Binding a nanobody to a strand surface of Mamdc4

A protein surface built from beta strands and their flanking loops poses a mixed chemical problem. Greasy side chains lie beside polar and charged ones, and a binder must cover the first kind while compensating the second for any water it displaces. Our target is a domain of rat apical endosomal glycoprotein (Mamdc4), and our binder is a 121-residue nanobody. All structures and outcomes here are computed from predicted interfaces rather than measured.

Target sequence: SHHMATDFETGLGPWTQLEGWTRNFSAGSMVSPAWPHRDHSRNSAYGFFLVSVAKPGTTAVLYSPEFQGSVSYNCSFTFYYYLHGSEANQFQLFVQAQGLNTTQPPVLLRSRHGELGTAWVRDRVNIQSAHPFRILLAGETGPGGFVGLDDLIMSNHCIL

Starting nanobody: DVQLVESGGGLVQAGGSLRLSCAASGFTFSEYWMYWGRQAPGKGREWVSDISRSGTFTAYASSVKGRFTISRDNAKNTLYLQMNNLKPEDTALYYCAKYTDGSFTEEFDSWGQGTQVTVSS

Predicted complex (target, then binder):
């Protein structure tokens, strides 16, 4: 089977950023103590990840490309996130499907808040949609905090 | 308990404008993404627009983009929808809602009772 993976080492891959997510690495920035010492994909201070750039009150949003719907298979999405240094950190994962006659609200599949320690956290969602859909990843960093993403992996059932 | 109370609806001629308000109580308003939906007679519920906690990200259904503007005032616990260049197809019961986290399968967001908007031709 084939899958699509984005480790951010050379760019965003197929993902589209609106605002507020920035590729960075631990050793090359003027980071706070809240930043991870190493990325996830390379376990390195020089490996890249996405970080939600903190302006107070700013929400960062990242969009997937549009995937085809399927009645037969689930699209599986695995991702790694890191929330540290503030109890006000926020991360949300939404899926928005496109209907023929109406637009349905995005479905909030994951909501994570605050301080989750100093390890990258692995999570996975399975997306069942008869209609085309997009994944939205939103992050907001609290004061002195860090919200990051690495290793966004779509299964081979997630068809462009 | 979550309470969402919409106001500002009414009868308006095509091309006109209305501003809807949604007063929120019973939860920490500034911690949640919010949205507007609508339901026209004989049709299913339709998502109209949503807004992030801070108000810095907004999104719109294609049918209203460019005409409607969502905003929020976290100090007043109020969500707004400015509706311009209204069309008869915008006639619907408009409701605000708070996204509820946590489920892959079935999730019901908290919704208000709605405010009626009727656009005459």
């Amino acid at each position: 089977s084939h899958h699509m993976a984005t480790d951010f080492e050379t760019g965003l891959g197929p993902w589209t950023q609106l605002e507020g997510w920035t590729r960075n690495f631990s050793a090359g920035s003027m980071v706070s103590p809240a930043w991870p010492h190493r990325d996830h994909s390379r376990n390195s201070a020089y490996g890249f990840f996405l970080v939600s750039v903190a302006k107070p009150g700013t929400t960062a949003v990242l969009y997937s490309p549009e995937f085809q719907g399927s009645v037969s298979y689930n699209c599986s999405f695995t991702f790694y996130y890191y929330l540290h240094g503030s109890e006000a950190n926020q991360f949300q994962l939404f899926v928005q499907a496109q209907g023929l006659n109406t637009t349905q609200p995005p479905v909030l599949l994951r909501s994570r808040h605050g301080e989750l320690g100093t390890a990258w956290v692995r999570d996975r969602v399975n997306i069942q949609s008869a209609h085309p859909f997009r994944i939205l990843l939103a992050g907001e960093t609290g004061p002195g905090g860090f919200v990051g993403l690495d290793d966004l992996i779509m299964s081979n059932h997630c068809i462009l | 308990d979550v309470q969402l109370v919409e106001s500002g609806g009414g009868l308006v001629q095509a091309g006109g404008s209305l501003r809807l308000s949604c007063a929120a109580s019973g939860f920490t308003f500034s911690e949640y993404w919010m949205y507007w939906g609508r339901q026209a007679p004989g049709k299913g519920r339709e998502w109209v627009s949503d807004i992030s906690r801070s108000g810095t990200f907004t999104a719109y259904a294609s049918s209203v983009k460019g005409r409607f503007t969502i905003s929020r005032d976290n100090a007043k616990n109020t969500l707004y929808l400015q509706m311009n260049n209204l069309k008869p197809e915008d006639t619907a019961l408009y409701y605000c809602a708070k996204y509820t986290d946590g489920s892959f399968t079935e999730e019901f967001d908290s919704w208000g009772q709605g405010t009626q908007v009727t656009v005459s031709s």

Numbering is sequential along each chain, with no antibody scheme. Each mutant is compared with the parent, the best design so far. The starting nanobody has no reliably predicted position on the target.

Binding with F57->W/S103->H is predicted to worsen. These mutations enlarge an aromatic side chain in the binder's CDR2 loop and add an imidazole to its CDR3 loop. Neither parent nor mutant docks convincingly, so contacts cannot explain the result.

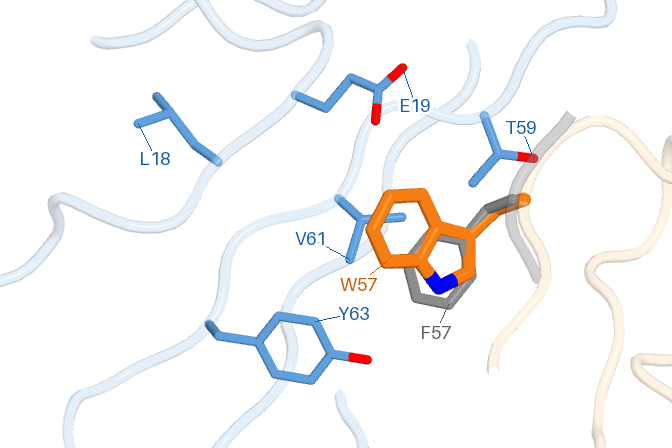
F57->W is shown with the old side chain gray, the new one orange, and target L18, E19, T59, V61 and Y63 blue. The close-ups each come from a single predicted structure, whose polar contacts are dashed; the discussion ignores those that don't recur across predictions.

The thing to know about Y35->E/F57->L is that it weakens the predicted interaction. An acid replaces one aromatic ring in CDR1, and a branched aliphatic group replaces another in CDR2. The placement remains uncertain, and we cannot separate the two effects.

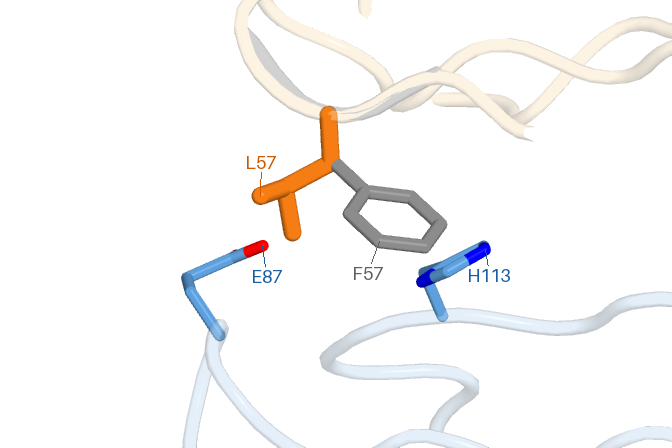
F57->L appears near target E87 and H113, with the parent overlaid on the mutant's pose.

For S54->H, the computed consequence is worse binding. A small CDR2 hydroxyl gives way to a bulkier ring, again without a trustworthy structure to interpret. The starting design remains the parent.

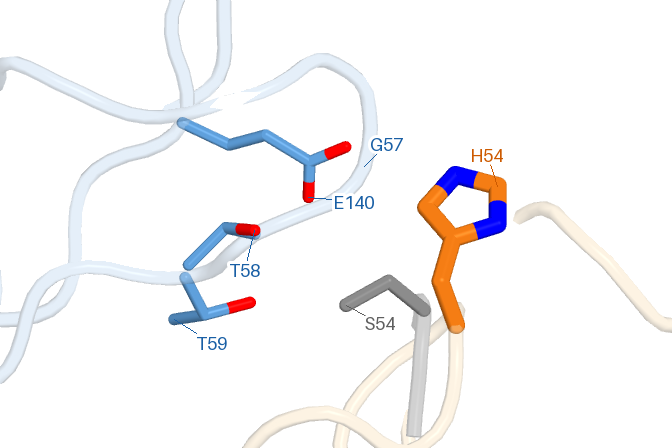
S54->H is drawn with target G57, T58, T59 and E140.

Predicted binding with F57->Y/E106->H improves, and the complex now has a well-defined arrangement. In CDR2, binder Y57 lies against target L18, T59, V61 and L136, while in CDR3, binder H106 meets target V107. Tyrosine plausibly suits a greasy patch with a polar edge, and histidine may tolerate a nonpolar neighbour better than glutamate does. Neither can take sole credit, and both are carried forward.

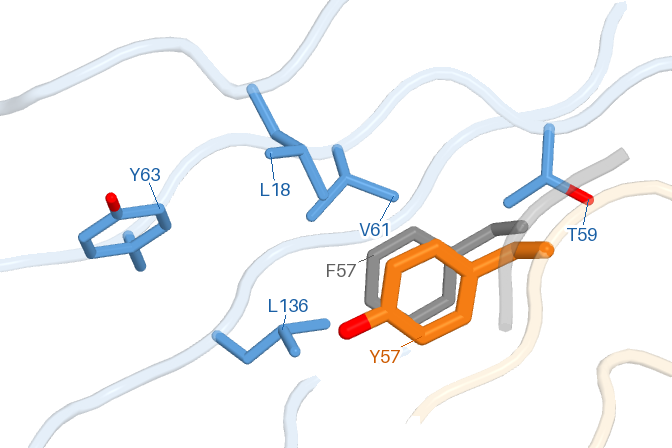
F57->Y is shown among target L18, T59, V61, Y63 and L136.

The thing to know about T56->Q is that it leaves the modelled interaction about the same. Both CDR2 side chains touch target T58 and hydrogen-bond to the backbone of target T59. Glutamine trades a further bond to T59 for bonds to target E19 and T58, while other contacts shift. The gains and losses appear to cancel, and the parent keeps threonine.

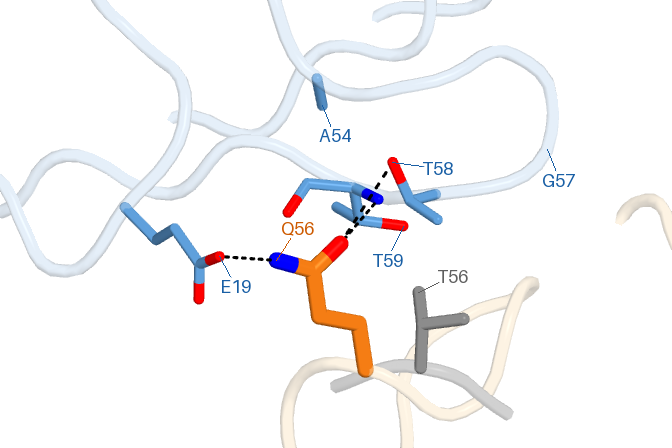
T56->Q appears beside target E19, T58 and T59.

With Y57->A, the expected consequence is far worse binding. Alanine removes the ring that covers target L18, T59, V61 and L136, and the nanobody can no longer be placed reliably. This single mutation suggests that the tyrosine is an anchor, and it stays.

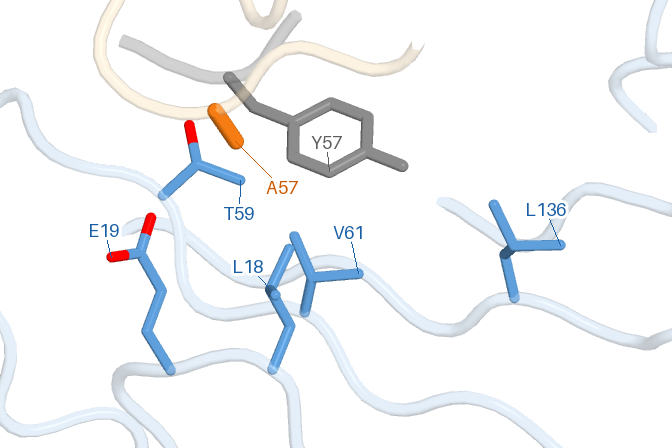
Y57->A is drawn with target L18, T59, V61 and L136.

Binding with S52->K/Y57->F is predicted to worsen greatly. In the parent, binder S52 in CDR2 hydrogen-bonds to target T59, which the tyrosine also touches. The mutant has no dependable docking geometry. Lysine may crowd the site, the tyrosine hydroxyl may be missed, or both. Neither mutation is kept.

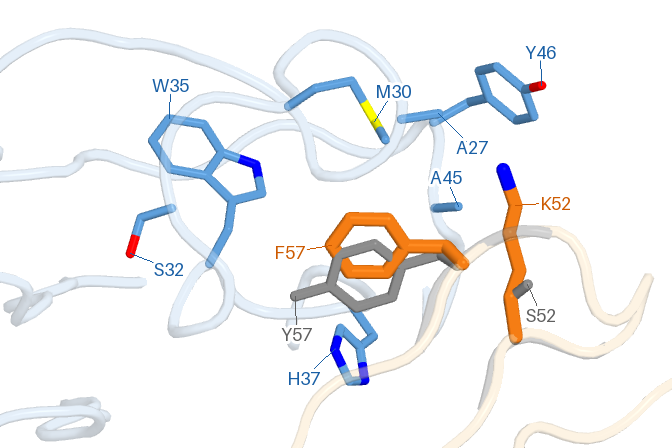
S52->K/Y57->F appears with target M30, W35, H37 and Y46, with the parent overlaid on the mutant's pose.

The thing to know about D101->E is that it greatly strengthens the predicted interaction. The CDR3 aspartate rests against target S111. Glutamate instead lies along target L108, L109 and R110 and forms a salt bridge with R112, although binder Y99 loses contact with target P105. Since the charge is unchanged, the likely benefit is the reach of one extra methylene. This mutant becomes the parent.

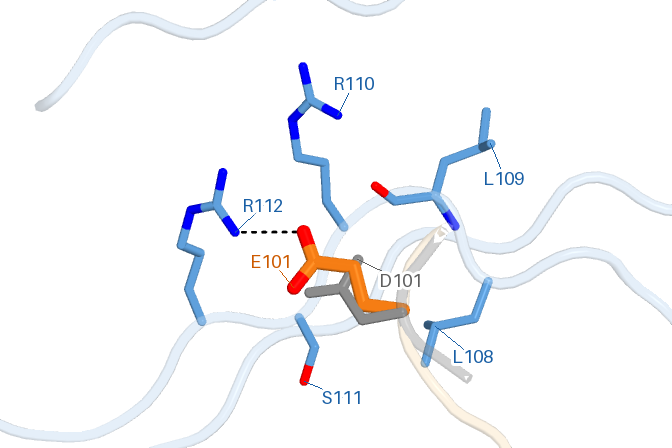
D101->E is shown along target L108, L109, R110, S111 and R112.

For F104->V, the computed result is that binding roughly holds. The CDR3 phenylalanine only grazes target V107, whereas valine sits against it. Elsewhere, contacts with target P105 and P106 appear, but binder Y57 loses target L136. The exchange seems even, and the parent is unchanged.

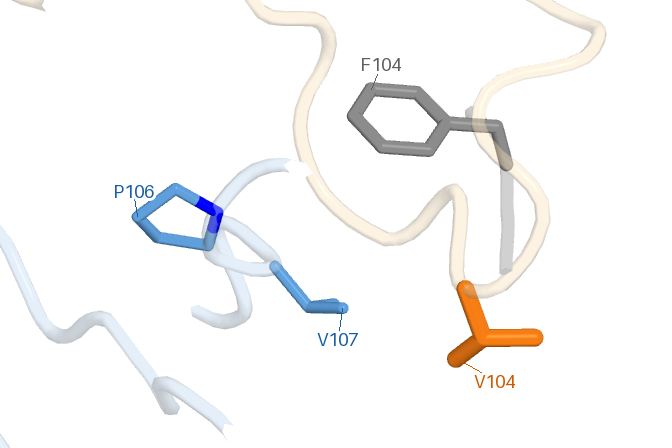
F104->V is drawn beside target P106 and V107.

Predicted binding with W33->K worsens sharply. The CDR1 tryptophan covers target T59, Q92, F94 and A138 and hydrogen-bonds to Q92. With lysine, the binder's placement becomes uncertain. A flexible, charged chain probably cannot replace a broad ring that supplies both packing and an oriented hydrogen bond, so tryptophan stays.

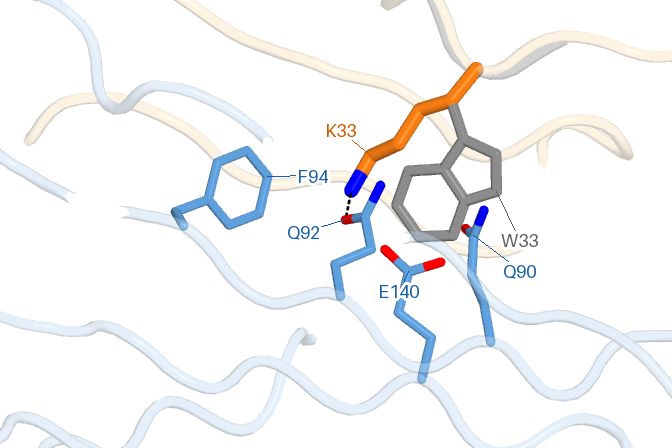
W33->K appears with target Q90, Q92, F94 and E140, with the parent overlaid on the mutant's pose.

The thing to know about F104->W is that it strengthens the modelled interaction. Where phenylalanine brushes target V107, tryptophan spreads across V107, L109, I127 and Q128. Valine contacts only V107 and brings no clear gain, so the advantage probably comes from spanning more of this largely hydrophobic patch. The mutation joins the parent.

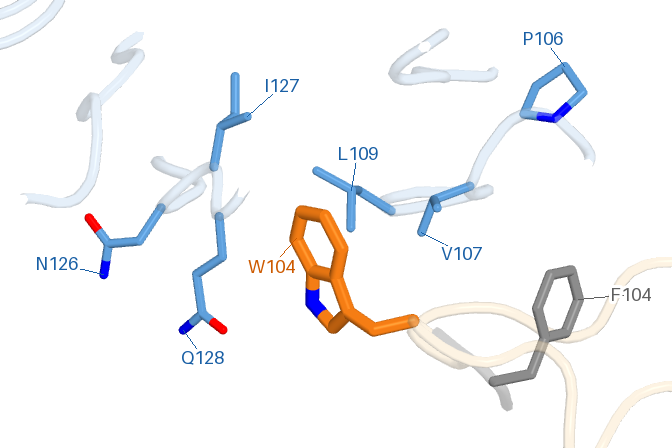
F104->W is shown with target V107, L109, I127 and Q128.

With G102->Y/S103->V in CDR3, binding is expected to stay about level. Tyrosine preserves glycine's backbone-to-backbone hydrogen bond with target L108 and adds packing against V107 and L109. Valine gives up serine's faint contact with target V107 and L108. The binder's framework gains contacts with target T102, T103 and Q104, while binder R53 loses target A88 and E140. These shifts may offset each other, and neither mutation is retained.

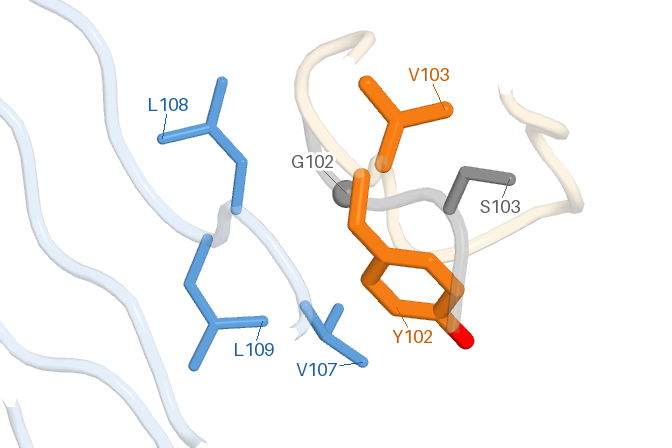
G102->Y/S103->V is drawn alongside target V107, L108 and L109.

Binding with Y57->M is predicted to be far worse. In this parent, the tyrosine touches target L18, T59 and V61 and hydrogen-bonds to Y63. Methionine keeps that packing and adds target W21, but lacks the hydrogen bond, and binder W47 loses target Q104. Hydrophobic contact alone seems insufficient, with the rigid ring, its hydroxyl or both likely to matter. Tyrosine remains.

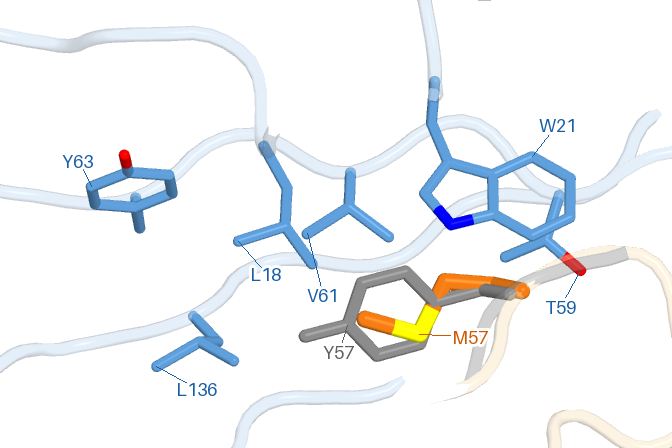
Y57->M appears among target L18, W21, T59, V61 and Y63.

The thing to know about R53->N is that it slightly strengthens the predicted interaction. The CDR2 arginine hydrogen-bonds to the backbone of target A88, touches Q90 and forms a salt bridge with E140. Asparagine merely skims target Q90, Q92 and E140, so the contacts do not explain this small gain. The mutation is kept.

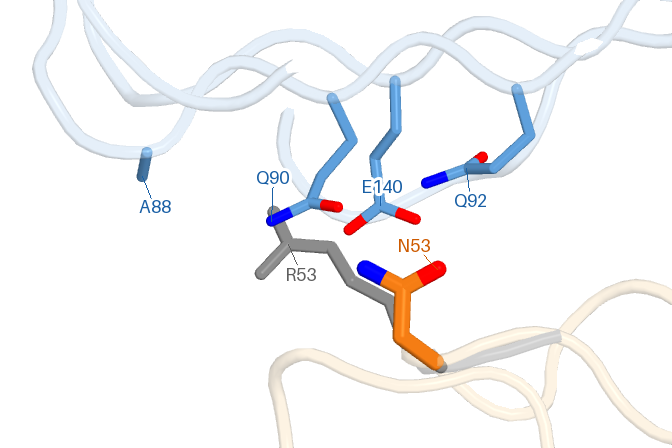
R53->N is shown near target A88, Q90, Q92 and E140.

The best design overall carries R53->N/F57->Y/D101->E/F104->W/E106->H. Its interface is modelled with confidence, and its predicted binding is far better than that of the start.

Final nanobody: DVQLVESGGGLVQAGGSLRLSCAASGFTFSEYWMYWGRQAPGKGREWVSDISNSGTYTAYASSVKGRFTISRDNAKNTLYLQMNNLKPEDTALYYCAKYTEGSWTHEFDSWGQGTQVTVSS

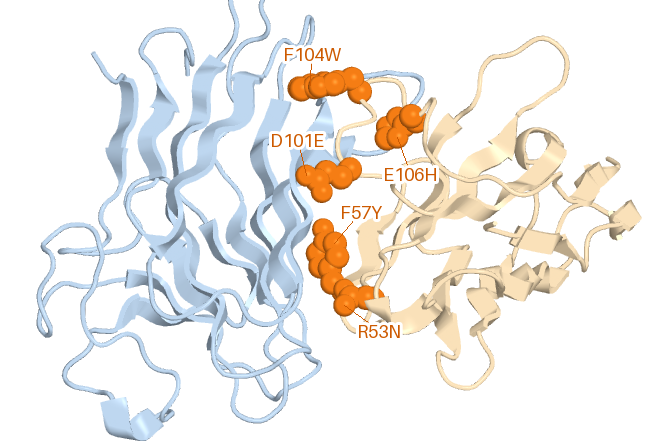
The final complex has the target in pale blue and the binder in pale orange, with side chains that differ from the start as orange spheres.

Against this target, the predictions favor an aromatic anchor in each binder loop: W33 over target Q92 and F94, Y57 over target L18 and V61 with a hydrogen bond to Y63, and W104 across target V107, L109 and I127. They also favor glutamate at binder position 101, long enough to reach target R112.

Around these, small polar binder residues S52, S54 and T56 hydrogen-bond to target T59, and the backbone at binder position 102 pairs with target L108. Binder W47, Y99 and H106 line the target's stretch from T103 to L108, though their separate contributions are untested. Binder position 56 tolerates glutamine, and position 53 slightly prefers asparagine to arginine. The predictions argue against lysine at 33, alanine or methionine at 57, and the shorter acid at 101, and they do not reward added contacts that come at the expense of others.